Mutating a nanobody against ribosomal protein uL23

The starting design is a 123-residue nanobody that sets all three CDR loops against its target, the bacterial large ribosomal subunit protein uL23.

Target: MPSNRDIILQPVISEKSVRLKEQNKYVFKVDWNANSTEIGKSIEERFKTKVVKVNIIKMPGKKKSLGRYSGKTAHWKKAIVTLKKGEKIKELENI

Starting design: EVQLVESGGGLVQPGGSLRLSCAASGFIFIAYFMSWVRQAPGKGLEWVATIASLSPRADYVDSVKGRFTISRDNAKKSLYLQMNSLRAEDTAVYYCAASLDYGARGPSLFDYRGQGTLVTVSS

Numbering is sequential along each chain, and residues belong to the binder unless marked as the target's. In CDR2, Ser53 and Leu54 hydrogen-bond backbone to backbone with target Leu9, while Leu54 nestles among target Ile8, Leu9, Gln10, Pro11, Phe28 and Phe47. CDR1 lies over target Gln10, Pro11 and Ile13, and CDR3 reaches target Lys29, Lys63 and Trp76.

All structures and binding effects here are computed, not measured. Each mutant is compared with the baseline, the best design so far.

1. Problem: Does A31H+F33A+L54W gain or lose affinity? Solution: It loses predicted affinity. The mutant cannot be placed reliably on the target. Tryptophan may overfill the hydrophobic pocket holding Leu54, but the CDR1 mutations beside target Gln10 could also be responsible.

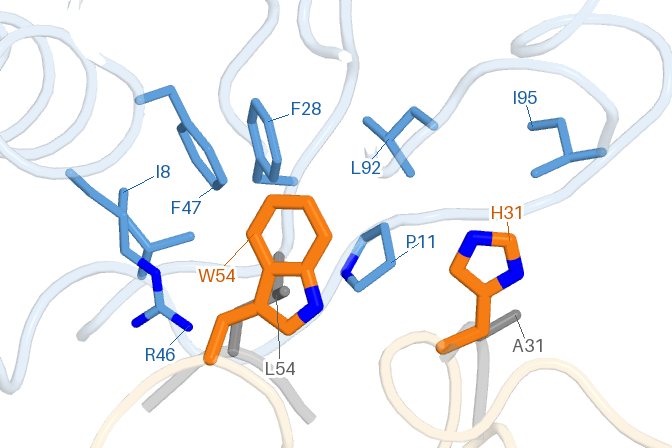
L54W and A31H near target Pro11, Phe28 and Phe47, with old side chains gray, new ones orange and target residues blue. Throughout, dashed lines are the polar contacts of just the one model drawn; the text counts only contacts that most of the models share.

2. Problem: Does L100S weaken binding? Solution: No, predicted binding looks unaffected. This CDR3 position hydrogen-bonds to target Lys29 through its backbone, which serine supplies just as leucine does. The baseline keeps Leu100.

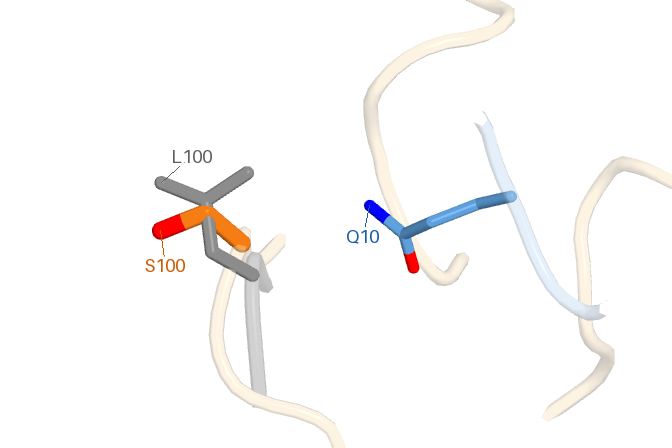
L100S beside target Gln10.

3. Problem: Does Y102W favour binding or disfavour it? Solution: Neither, the prediction suggests. Tyr102 in CDR3 rests against target Trp76, whereas tryptophan finds no lasting partner, so that contact probably contributes little. Tyrosine stays.

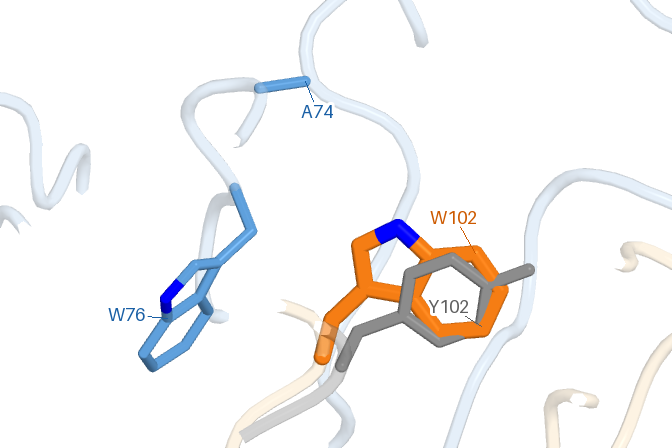
Y102W near target Ala74 and Trp76.

4. Problem: Is S108W deleterious to binding? Solution: No; it is predicted to be advantageous. Ser108 in CDR3 has no stable contact, but tryptophan lies across target Leu66, Tyr69, Ser70 and Gly71, and Asp101 now meets target Thr73. The larger nonpolar side chain probably covers strand surface beyond serine's reach. S108W joins the baseline.

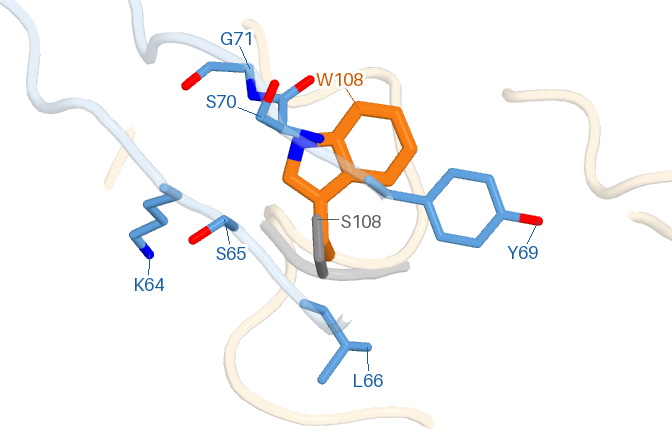
S108W near target Leu66, Tyr69, Ser70 and Gly71, with the old binder laid onto the new pose.

5. Problem: At a best estimate, does F33Y+S55L+Y102W strengthen, weaken or preserve binding? Solution: It greatly weakens predicted binding. No dependable complex emerges. In the baseline, Phe33 contacts target Leu9, Gln10 and Lys29, Ser55 meets target Asp6, and Tyr102 grazes target Ala74. Every replacement is larger, so crowding is plausible, though no single mutation can be blamed.

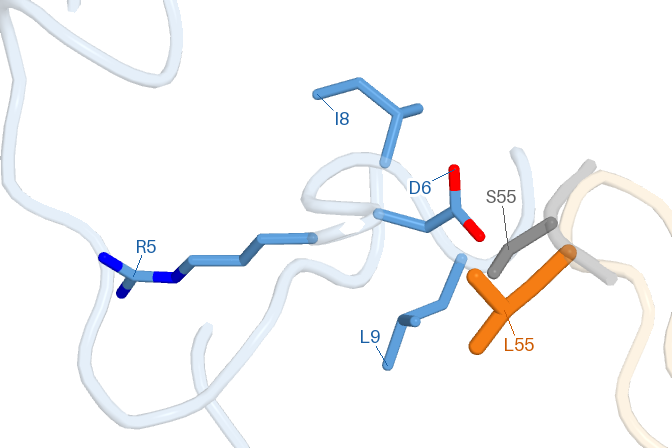
S55L near target Arg5, Asp6, Ile8 and Leu9.

6. Problem: Explain whether S53N+D101Y+W108L gains or loses affinity. Solution: It loses much of its computed affinity. Its placement is too uncertain to reveal why. At stake together are Ser53's hydrogen bonds to target Leu9, Asp101's salt bridge with target Lys64 and Trp108's broad packing.

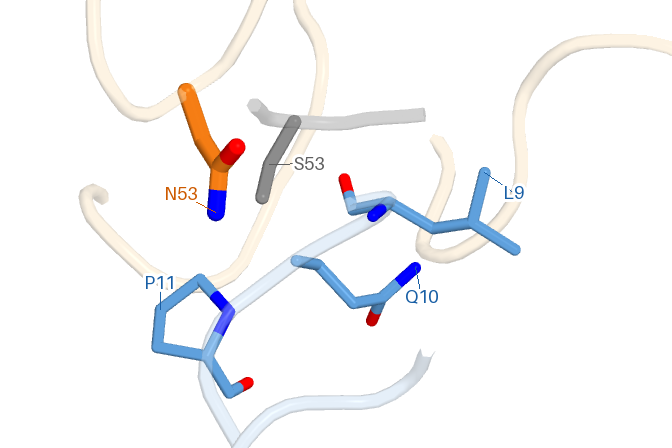
S53N near target Leu9, Gln10 and Pro11.

7. Problem: Does I30L+F33N+R57H weaken binding? Solution: Yes, sharply, in the prediction. Residue 30 shifts from target Pro11 to target Glu91 and Leu92, and Asn33 trades packing for a hydrogen bond to target Gln10. The shorter, mostly neutral His57 lacks arginine's salt bridge to target Asp31, and Leu100 loses its bond to target Lys29. Any of these changes may contribute.

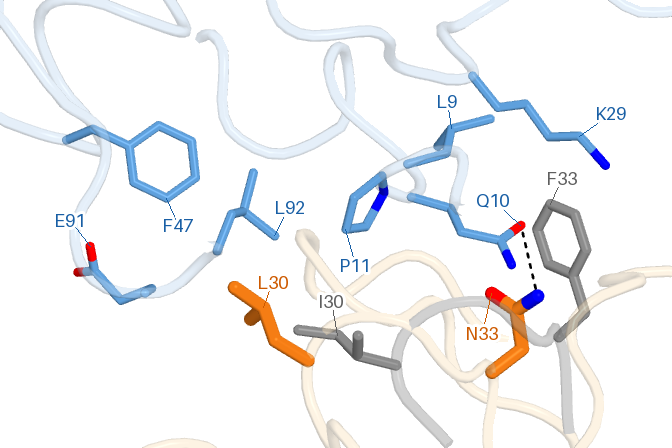
I30L and F33N near target Gln10, Pro11, Glu91 and Leu92.

8. Problem: Does A31H alone favour binding or disfavour it? Solution: It disfavours modelled binding. His31 keeps alanine's contacts with target Gln10 and Ile13 and adds a hydrogen bond to the latter's backbone. However, Ser53's side chain loses its bond to target Leu9, so the extra bulk may disturb CDR2.

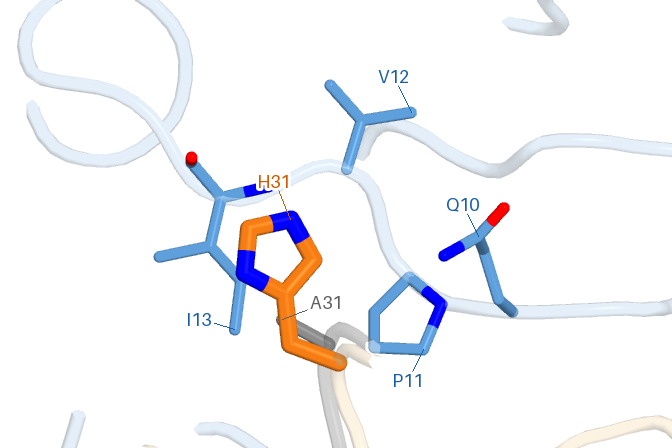
A31H beside target Gln10 to Ile13.

9. Problem: Is W108M deleterious to binding? Solution: No, it is predicted to be neutral. Of tryptophan's partners, methionine retains only target Leu66, suggesting that this hydrophobic contact supplies much of the benefit. Trp108 stays.

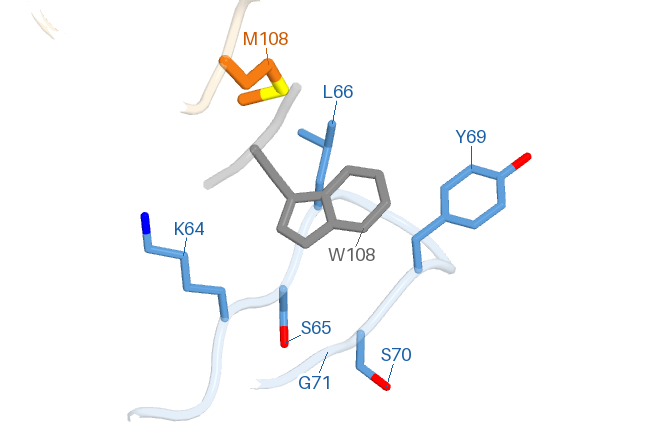
W108M near target Leu66, Tyr69, Ser70 and Gly71.

10. Problem: Would you expect F33A alone to strengthen, weaken or preserve binding? Solution: It strengthens binding greatly, by this prediction. Alanine gives up the ring's packing against target Leu9, Gln10 and Lys29, merely brushing the glutamine. Meanwhile Ser55 gains a hydrogen bond to the backbone of target Ile8, and Arg57 meets target Asp6. Removing the ring probably lets CDR2 seat better. F33A joins the baseline.

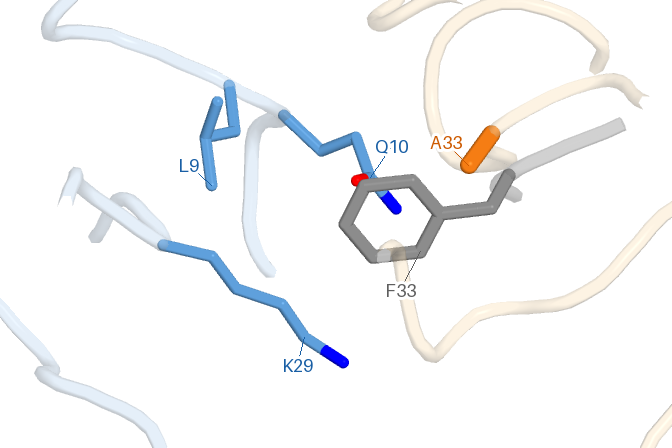
F33A near target Leu9, Gln10 and Lys29.

11. Problem: Does D101N gain or lose affinity? Solution: Neither; predicted affinity is conserved. Asp101 now only skims target Lys29, Thr73 and Ala74, while asparagine hydrogen-bonds to that alanine's backbone. The charge seems dispensable, and the baseline is unchanged.

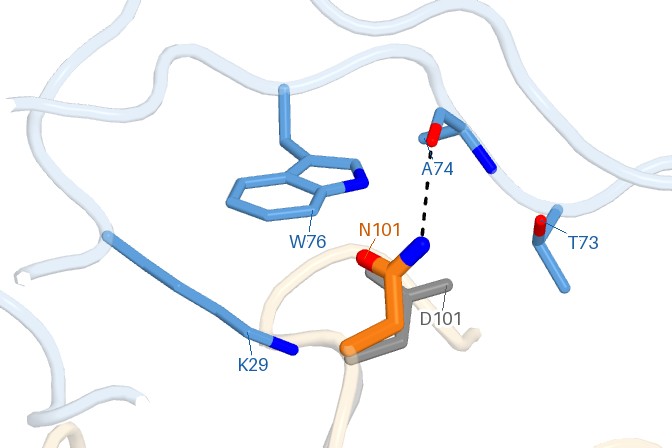
D101N near target Lys29, Thr73 and Ala74.

12. Problem: Does I30F+A52W+D111Y weaken binding? Solution: Yes, a large loss is predicted. Residue 30 leaves target Glu91 and Ile95 for target Gln10, Pro11 and Leu92, and Trp52 extends past target Leu9 to target Lys29. Tyr111 forfeits CDR3's salt bridge with target Lys64. Ser53 and Ser55 also lose hydrogen bonds to the target backbone, perhaps because added bulk displaces CDR2.

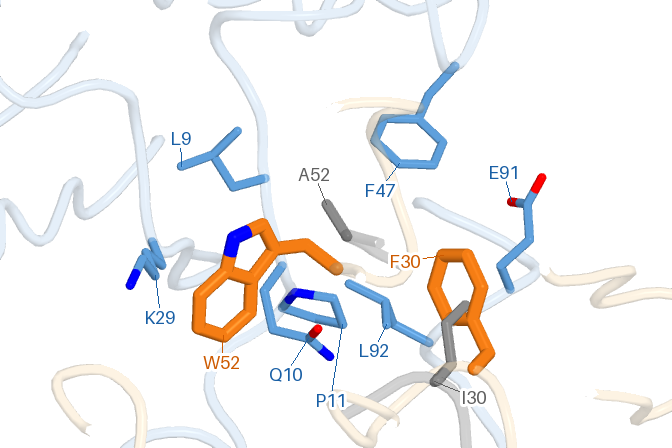
I30F and A52W near target Leu9, Pro11, Lys29 and Leu92.

13. Problem: Does I28L favour binding or disfavour it? Solution: It disfavours computed binding. Leucine keeps the contact with target Ile95 and also reaches target Ile13, which Ala31 stops touching. Isoleucine's branching may suit CDR1 better, though the contacts give no clear cause.

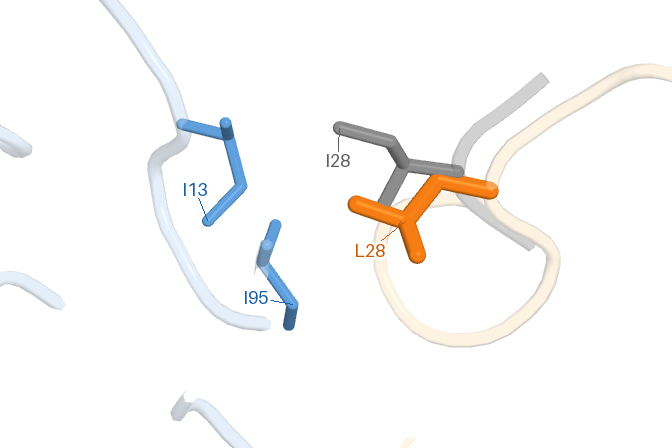
I28L near target Ile13 and Ile95.

14. Problem: Is A58T+D101N+L109E deleterious to binding? Solution: No; the prediction finds it advantageous. CDR2 position 58 has no stable contact before or after. Leu109 leans on target Lys64, whereas Glu109 meets target Thr73 and, like Asn101, hydrogen-bonds to the backbone of target Ala74. Trp108 adds target Lys64 and Ser65, and Tyr102's backbone bonds to target Gln10. Polar side chains plausibly suit the target loop's exposed backbone, but D101N alone is neutral and the others are not isolated. All three join the baseline.

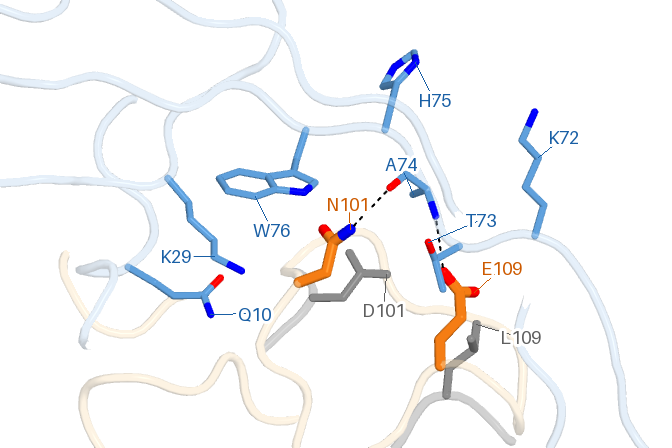
D101N and L109E near target Thr73, Ala74 and His75.

15. Problem: By your estimate, does A31V+L100D+Y102P strengthen, weaken or preserve binding? Solution: It weakens predicted binding severely. Val31 keeps alanine's contacts, and Asp100 adds a salt bridge to target Lys29. But Pro102, lacking an amide hydrogen, loses the backbone bond to target Gln10, while Leu54 leaves target Phe47 and Ser55 releases target Ile8. These losses apparently outweigh the new charge pair.

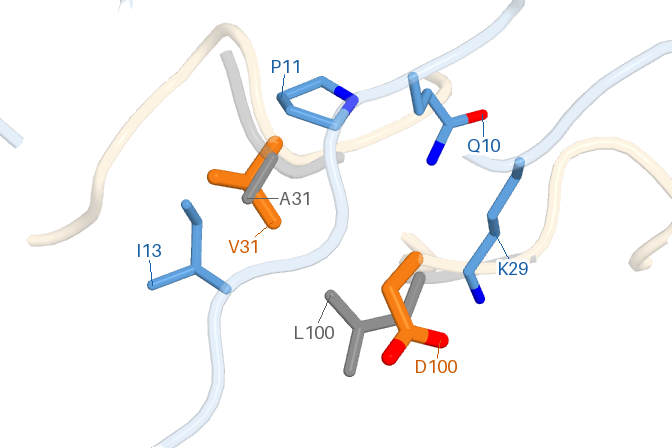
A31V and L100D near target Gln10, Ile13 and Lys29.

16. Problem: Explain whether N101Y gains or loses affinity. Solution: Neither; modelled affinity is conserved. Tyrosine exchanges the hydrogen bond to target Ala74 for packing against target Thr73 and Trp76, while Tyr102 loses its bond to target Gln10. Gains and losses seem to cancel, and Asn101 stays.

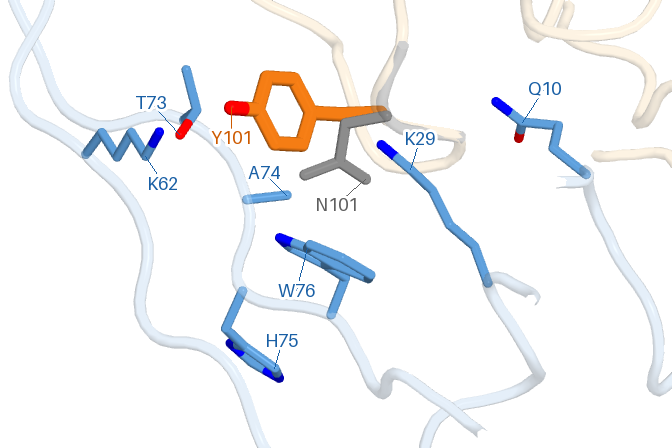
N101Y near target Thr73, Ala74 and Trp76.

17. Problem: Does P56E+W108D+E109D weaken binding? Solution: Yes, predicted binding falls steeply. Without a trustworthy structure, the reasons are tentative. Glutamate replaces the rigid Pro56 against target Arg5, Asp108 puts a small charged group where tryptophan covers the target's strands, and Asp109 may be too short to reach target Ala74.

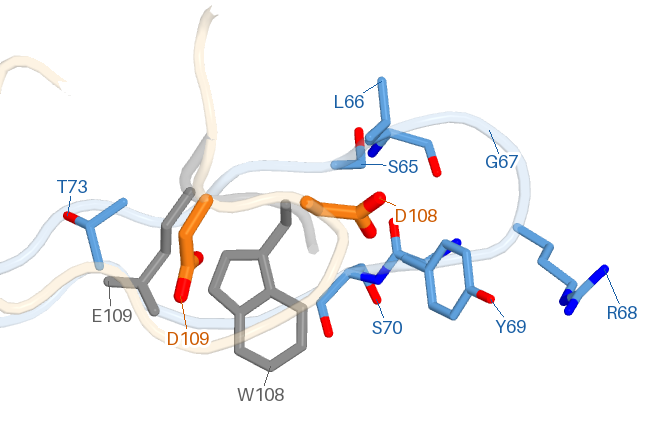
W108D and E109D near target Leu66, Tyr69 and Thr73, with the mutant laid onto the earlier design's pose.

The best design is mutant 14, which carries F33A+A58T+D101N+S108W+L109E. It is predicted to bind far better than the start, with a confidently modelled interface.

Final design: EVQLVESGGGLVQPGGSLRLSCAASGFIFIAYAMSWVRQAPGKGLEWVATIASLSPRTDYVDSVKGRFTISRDNAKKSLYLQMNSLRAEDTAVYYCAASLNYGARGPWEFDYRGQGTLVTVSS

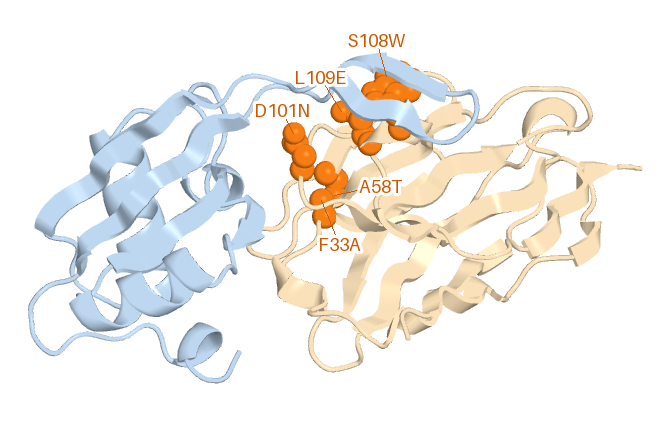
The final complex, with the target pale blue, the binder pale orange and side chains that differ from the start as orange spheres.

The predictions favour a binder whose CDR2 sits snugly along target Ile8 to Pro11. Leu54 fills the hydrophobic pocket, Ser53 and Ser55 offer small hydroxyl side chains to the target backbone, and Arg57 pairs with target Asp31. In CDR1, they prefer isoleucine at 28 and alanine at 31 and especially 33.

In CDR3, they favour a large nonpolar residue at 108, tryptophan or methionine, against the target's strands. The best design also has Glu109 at the backbone of target Ala74, Asp111 at target Lys64, and backbone hydrogen bonds from positions 100 and 102. Position 101 tolerates aspartate, asparagine or tyrosine.

The predictions argue against added bulk around the CDR1 and CDR2 contacts. Lost salt bridges, proline at 102 and aspartate at 108 also warrant caution, though that evidence comes only from combined mutations. A new contact seems a poor trade when it costs CDR2 its hydrogen bonds to the target backbone.